# Mutations in a nanobody directed at an anti-anti-sigma factor

The target is an anti-anti-sigma factor from the Bacteroidota/Chlorobiota group, or possibly one domain of that protein.

Target sequence: MEFKTENIELNGQTFTSVILDDESPGLSKLSELKQIILEKLETGQKFIAIDLGSVSNMNSSGLGILISCLKSVKEFQGEFVLLNPCDKLRHIFQITKLDSVFNII

Starting nanobody (VHH) sequence: QVQLVESGGGLVQPGGSLRLSCAASGSISSDNSMGWYRQAPGKQRELVAHIISEDITGYADSVKGRFTISRDNAKNTVYLQMNSLKPEDTAVYYCNELQLDALVDPNYRVDEYDSWGQGTQVTVSS

The two are predicted to dock like this:
């Protein structure tokens, strides 16, 4: 299954934004997202964003996959950004200290 | 599906140390997030420490600086090192998957999750 993507400008750099259009993405959907990100990294797209604007809920396995995506992007010397998380998700990032790990806009 | 067995509890004097173990009966990937919880008599079960992925950890304020969570994925085991133990730490300790609602909702009752091990008793007695 393919994800919608678009180019966006962040701090003068073009990012490929992958849109996660699932309110409550399961492990299977998030694993596919990671594979898409790996493919983009292997083709030289190192500036990756994930748009969380449609996400209202995520479990702890989902957080693990997002961390795995970040680690992969950093391994390719890229930058990884999370966009538009709802208030509940922002609070989860704060409590888990992932707001100091992720670049969240 | 995954069965969790807690061990390592015991009776200890204040200021003492214990190391708890949480062994899983199936494979746990390094992407699984885990928590240590405790339940004192007459109180609700509460999250005291968590580990996300391999190396991102967090702690309740009441144990911060004294407890350390870690994992050994090769042994399918999560640990809780407990130092400088206090009588207030007396409880049955449980491990389980991390329940994110336990972090964000002070009224969330983790007991509604229906897959708990037997736990391991920690008693800190002067």

The site on the target comprises the helical residues L27, S60, S61, L63, G64, I67, S68, K71, H91, I92, I95, T96, L98, S100 and V101, together with M58, N59 and K97 in loops. It thus mixes aliphatic side chains with small polar residues and two lysines. Numbering runs sequentially along each chain and follows no antibody scheme; CDR1, CDR2 and CDR3 are the binder's three variable loops.

All structures and outcomes here are computed, and none is measured. Each mutant is made from, and compared with, the working design, meaning the best sequence up to that point. This is initially the starting nanobody, which cannot be placed reliably on the target.

(1) The mutation is L to R at position 103, in CDR3, where the leucine has no assignable target partner. Predicted affinity is lower, and the leucine stays. The mutant's placement is also uncertain, so contacts cannot explain the result. One possibility is that the position needs a hydrophobic side chain, since arginine's charge is costly to remove from water.

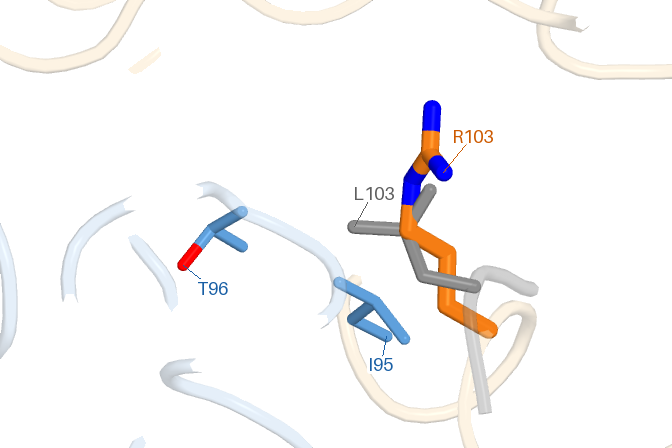
L to R at binder position 103 with target I95 and T96, showing the old side chain in gray, the new one in orange and target residues in blue. Here and below, any dashes link polar atoms that lie close in one sampled model; the description keeps to bonds found in a majority of the models.

(2) This mutant carries L to T at position 98 of the binder, in CDR3; what the leucine touches is unknown. It is expected to be a weaker binder and is set aside. No dependable pose emerges. Threonine is shorter, more polar and branched next to the backbone, and could either remove useful nonpolar surface or disturb the base of the loop.

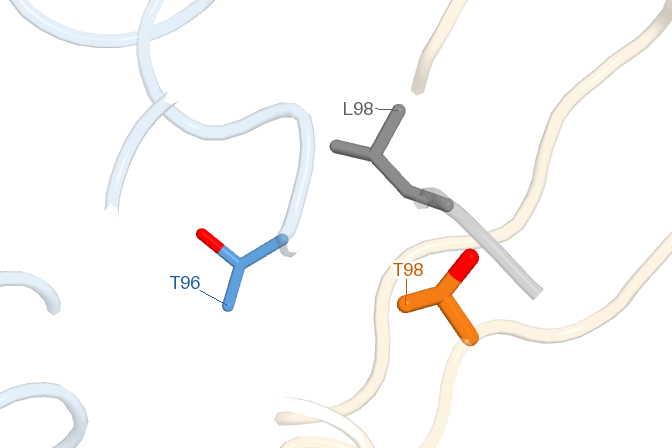
L to T at binder position 98 with target T96, the old binder being superposed on the new pose.

(3) In CDR1, S to A at position 33 removes the hydroxyl of a serine whose contacts are undefined. The mutation is predicted to be tolerated, but it brings no clear gain and is not adopted. The complex remains unresolved. Both residues are small, and their equivalence suggests that the hydroxyl contributes little.

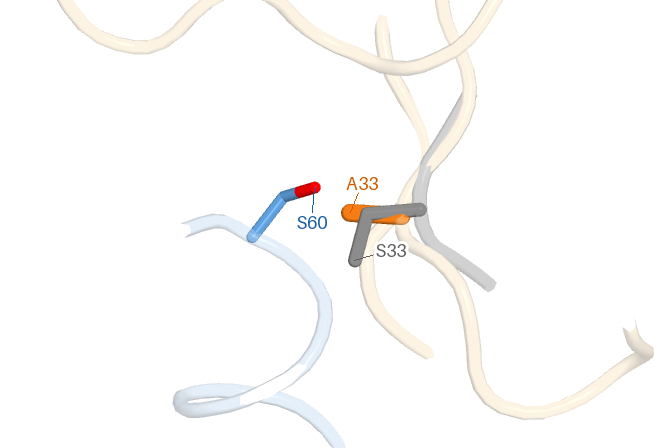
S to A at binder position 33, shown with target S60.

(4) L to N at position 98 puts an amide in place of the CDR3 leucine, whose partners are still unknown. This is predicted to be damaging, and the working design is unchanged. There is again no trustworthy pose to interpret. Asparagine roughly resembles leucine in shape, so this result and that for threonine together point to the loss of hydrophobic character as the likely cost.

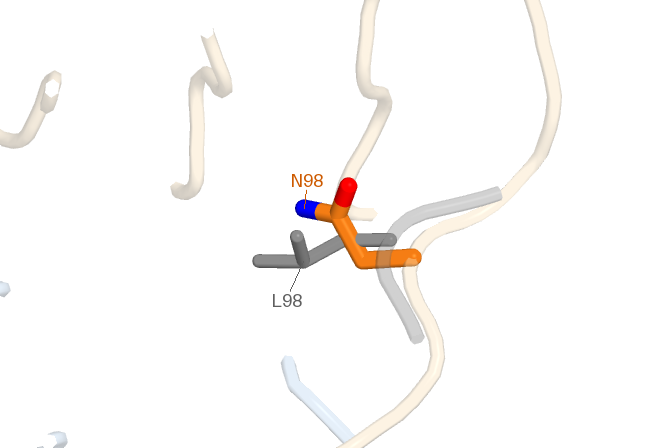
L to N at binder position 98, with the old binder superposed on the new pose and no target residue near enough to be drawn.

(5) Another CDR3 leucine without defined contacts is changed, by L to A at position 100. The mutant has lower predicted affinity and is discarded. Its orientation on the target is uncertain. Alanine is nonpolar but three carbons smaller, which suggests that side-chain bulk matters here, whether against the target or within the loop.

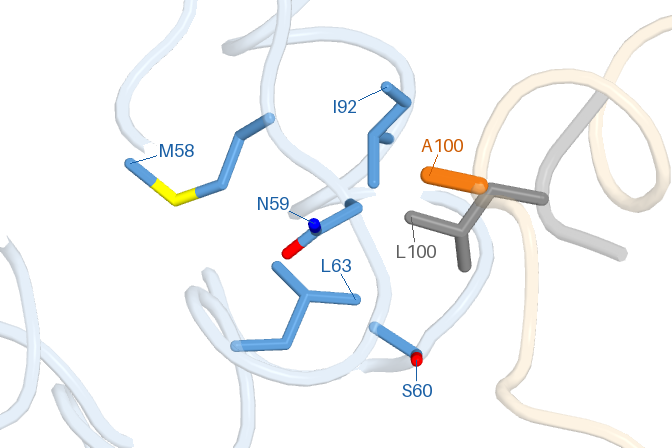
L to A at binder position 100, shown with target M58, N59, S60, L63 and I92.

(6) S to R at position 33 gives CDR1 a long, positively charged side chain where the serine has no established partner. A weaker binder is expected, so the serine is retained. The mutant cannot be positioned with confidence, and either size or charge could be responsible.

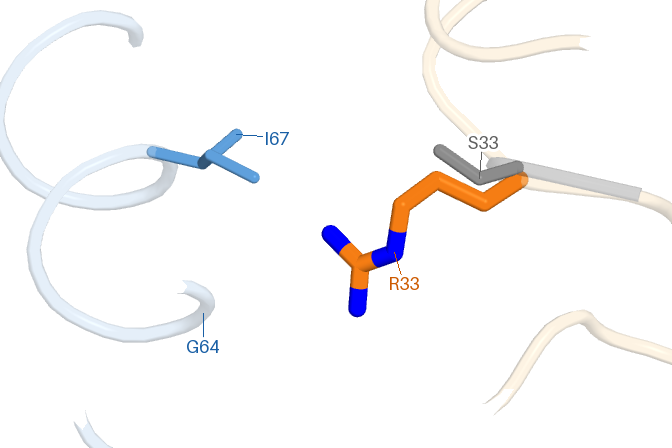
S to R at binder position 33 with target G64 and I67, the old binder being overlaid on the new pose.

(7) In CDR2, I to T at position 52 replaces an isoleucine whose contacts cannot be assigned. The mutation is predicted to be damaging and is not carried forward. No reliable interface appears. Threonine keeps isoleucine's branching at the β-carbon but is smaller and carries a hydroxyl, and the added polarity is a plausible cause of the loss.

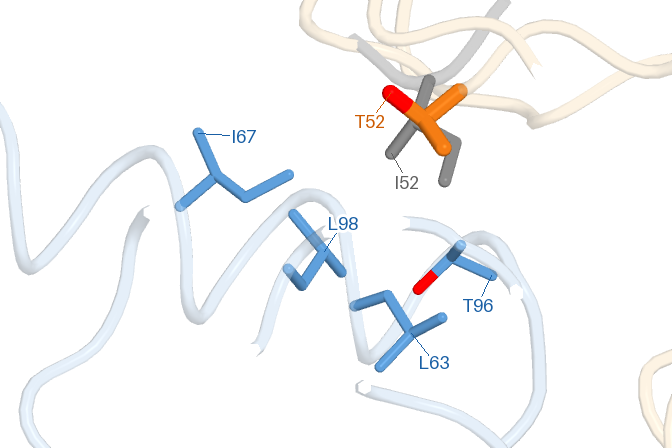
I to T at binder position 52, shown with target L63, I67, T96 and L98.

(8) S to D at position 33 places a short acidic side chain in CDR1, with the serine's surroundings still undefined. Predicted affinity falls, and the mutant is dropped. Its binding mode is unresolved. Because arginine is also unfavorable, the position may be unsuited to charge of either sign, or to side chains reaching farther than serine's.

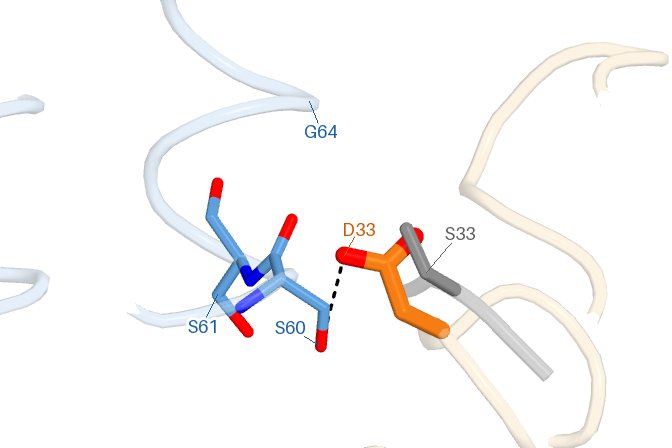
S to D at binder position 33, shown with target S60, S61 and G64.

(9) The same CDR1 serine, with no known contacts, gives way to an aromatic ring through S to Y at position 33. This mutant is expected to bind more weakly and is not kept. It also lacks a credible pose. Tyrosine is uncharged, so limited room becomes a simpler explanation than charge alone for the results at this position.

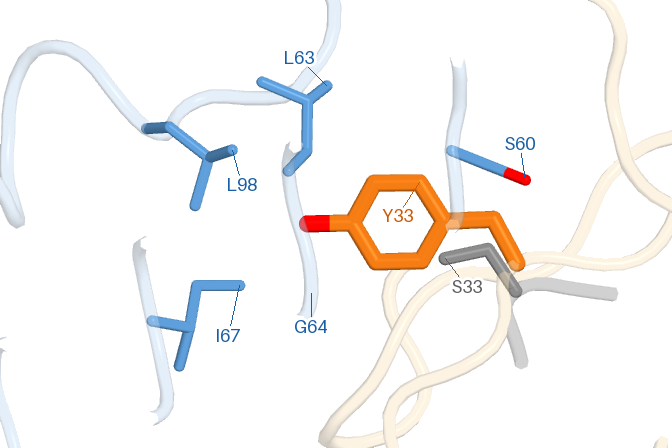
S to Y at binder position 33, shown with target S60, L63, G64, I67 and L98.

(10) S to T at position 53 adds a methyl group to a CDR2 serine with undetermined partners. Predicted affinity is about the same, and the starting sequence remains the working design. Placement on the target is still doubtful. The exchange preserves the hydroxyl and may be too conservative to matter.

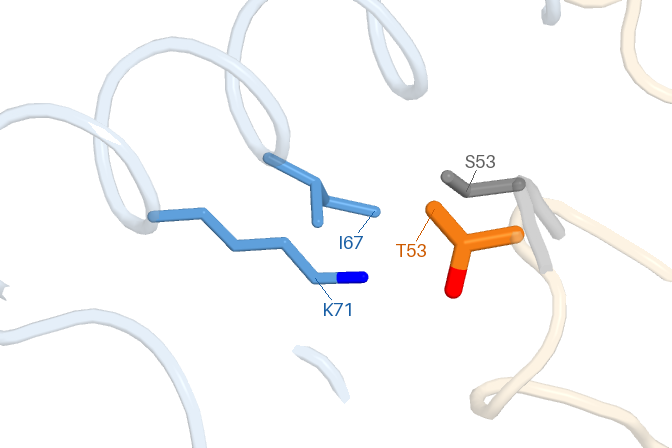
S to T at binder position 53, shown with target I67 and K71.

(11) S to P at position 33 introduces a cyclic residue into CDR1, in place of the serine with no assigned contacts. The mutation is predicted to be advantageous, and this mutant becomes the working design. The nanobody now takes up a defined pose, with P33 resting against target S60. Proline restricts the backbone and offers a compact nonpolar surface, so it may hold CDR1 in a suitable shape while needing little room. That would fit the neutral effect of alanine, which is small but less constraining, and the losses with arginine, aspartate and tyrosine.

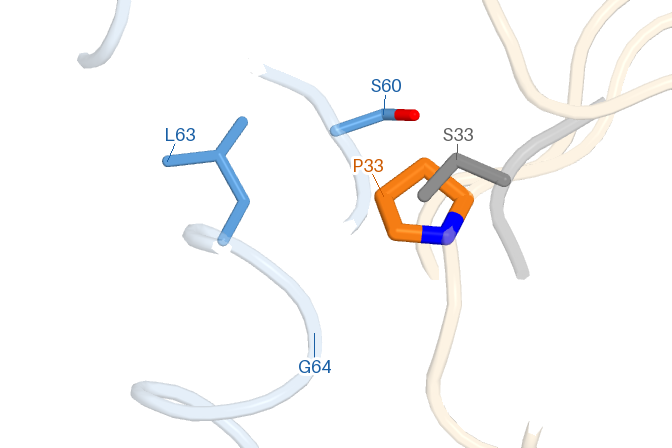
S to P at binder position 33, shown with target S60, L63 and G64.

(12) S to K at position 27 alters a CDR1 serine that only grazes target L27. The change is predicted to be tolerated, without benefit, and is not retained. The lysine makes no persistent contact with the target, and elsewhere binder I56 loses its packing against target K97. Position 27 probably lies at the rim of the interface, where a flexible charged side chain can stay in water.

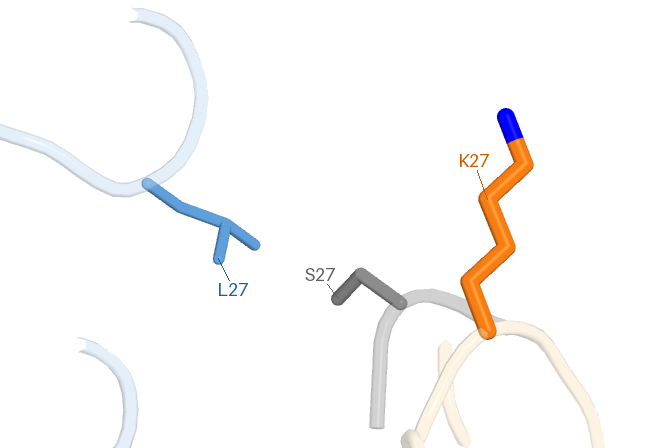
S to K at binder position 27, shown with target L27.

(13) I to G at position 56 removes a CDR2 side chain that lies against target K97 in the working design. Predicted affinity is much lower, and the isoleucine is kept. The mutant no longer has a reliable pose. Isoleucine can cover the aliphatic part of a lysine, but mutant 12 loses that contact at no evident cost, so the contact alone does not explain the drop. Glycine may also loosen CDR2 by freeing the backbone and removing packing within the loop.

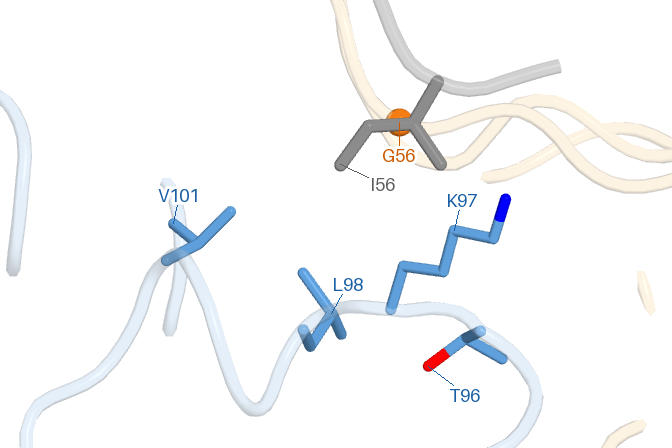
I to G at binder position 56, shown with target T96, K97, L98 and V101.

(14) I to V at position 52 removes one carbon from a CDR2 residue that now contacts target T96 and L98. The mutant is expected to be a stronger binder and becomes the working design, carrying both P33 and V52. Valine meets the same target residues, so the contacts do not reveal the source of the gain. It may simply fit the space more easily. Threonine is similar to valine in shape yet unfavorable in mutant 7, which suggests a need for a nonpolar side chain, although that comparison is made in the starting background.

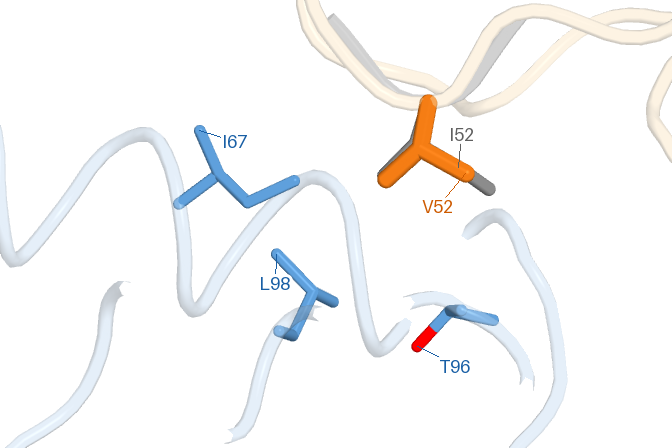
I to V at binder position 52, shown with target I67, T96 and L98.

(15) The mutation is D to Q at position 31, in CDR1. The aspartate sits against target G64, I67 and S68 and forms a salt bridge with target K71. The exchange is predicted to be severely damaging, and D31 stays. Glutamine makes only glancing contact with these residues, and the salt bridge is gone. The likely cause is that a neutral amide cannot pair with the lysine's charge, while the longer side chain may also fit less closely against the helix.

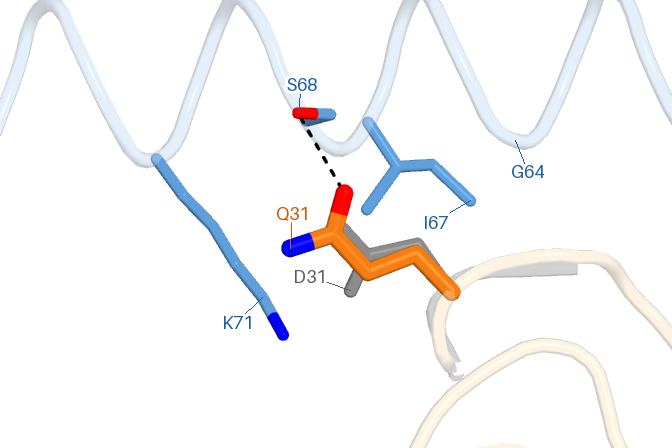
D to Q at binder position 31, shown with target G64, I67, S68 and K71.

(16) N to T at position 32 replaces a CDR1 asparagine that lightly brushes target S60, S61 and G64. Predicted affinity is much higher, and T32 joins P33 and V52 in the working design. Threonine packs against target S60, and the neighboring binder residue D31 now packs against target K71 in addition to pairing with its charge. A short, β-branched side chain may fit this part of the helix more closely and steady the loop, so some of the benefit may come through D31.

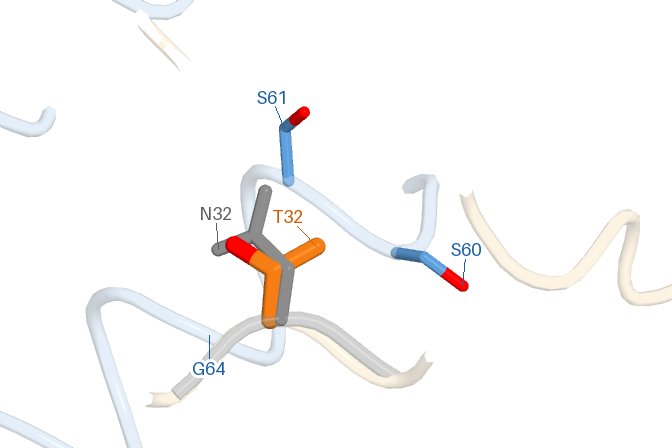
N to T at binder position 32, shown with target S60, S61 and G64.

(17) P to I at position 33 exchanges the CDR1 proline, which at this stage contacts target S60, L63 and I67, for a branched aliphatic residue. A far weaker binder is expected, and the proline is retained. The mutant cannot be placed reliably on the target. Hydrophobicity alone thus appears insufficient: isoleucine is bulkier and lacks the ring that constrains the backbone, and either difference could unsettle CDR1.

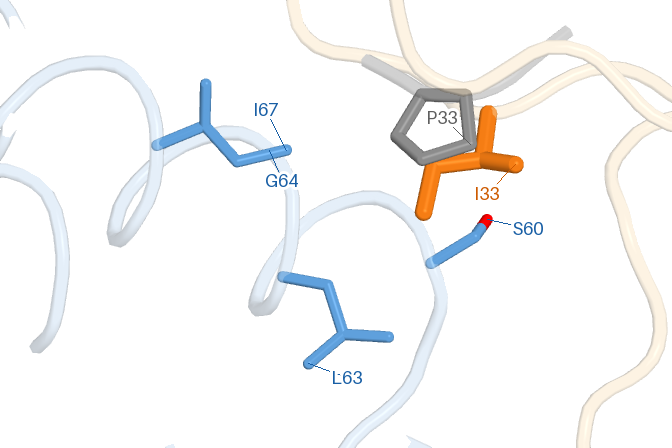
P to I at binder position 33, shown with target S60, L63, G64 and I67.

(18) T to I at position 32 changes the CDR1 threonine that rests on target S60. The mutant's predicted affinity is lower, so T32 remains. Isoleucine contacts both S60 and S61 of the target, showing that wider contact need not be more favorable. It keeps the β-branching but brings a larger, wholly nonpolar group next to two serines. Taken with the result for asparagine, this suggests that the position suits a side chain that is both compact and polar.

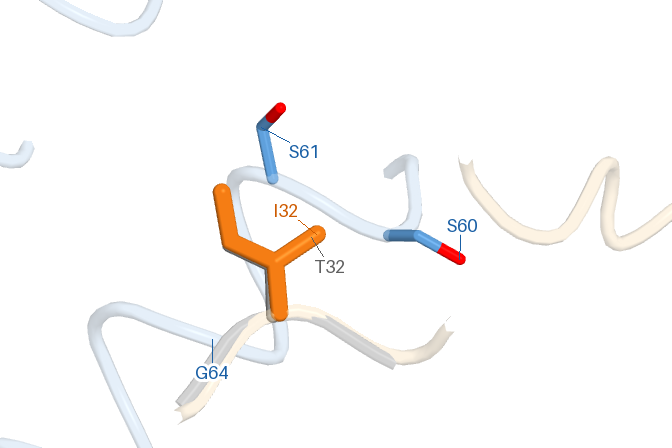
T to I at binder position 32, shown with target S60, S61 and G64.

The best design overall is mutant 16, which combines N to T at position 32, S to P at position 33 and I to V at position 52. It is expected to be a much stronger binder than the starting nanobody, and its interface is modelled with confidence.

Final sequence: QVQLVESGGGLVQPGGSLRLSCAASGSISSDTPMGWYRQAPGKQRELVAHIVSEDITGYADSVKGRFTISRDNAKNTVYLQMNSLKPEDTAVYYCNELQLDALVDPNYRVDEYDSWGQGTQVTVSS

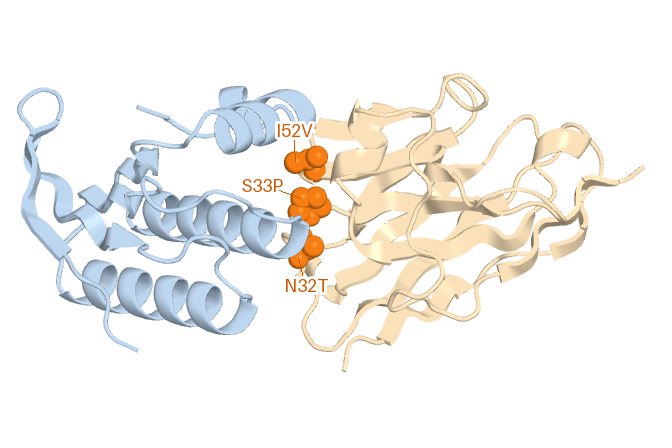
The whole final complex, with the target in pale blue, the binder in pale orange and the changed side chains T32, P33 and V52 as orange spheres.

Against this target, the predictions favor a compact, constrained CDR1 lying along the helix from target S60 to K71. Binder position 31 is best served by aspartate, which packs against target G64, I67, S68 and K71 and forms a salt bridge with the lysine. Position 32 favors a small polar threonine against target S60, and position 33 favors proline against target S60, L63 and I67. In CDR2, the preference is for a modest aliphatic side chain at position 52, with valine on target T96 and L98, and for keeping isoleucine at position 56 beside target K97.

CDR3 completes the modelled interface with its original residues. Binder L100 packs against target N59, L63 and I92, and binder L103 and V104 lie on target I95, consistent with a preference for sizeable hydrophobic side chains at positions 100 and 103. Binder E97 hydrogen-bonds to target S61, and the backbone of binder L98 to target S60. That backbone bond does not explain the preference for leucine at position 98, which may instead support the loop. Binder E97 and V104 are not varied, so their importance is untested.

The predictions disfavor replacing the acid at binder position 31 with glutamine, placing asparagine or isoleucine at 32, and putting bulky or charged residues at 33. They also argue against polar substitutions at 52 and 98, glycine at 56, truncation at 100 and arginine at 103. What they favor overall is a firm CDR1 of small residues with an acid facing target K71, supported by aliphatic side chains from CDR2 and CDR3.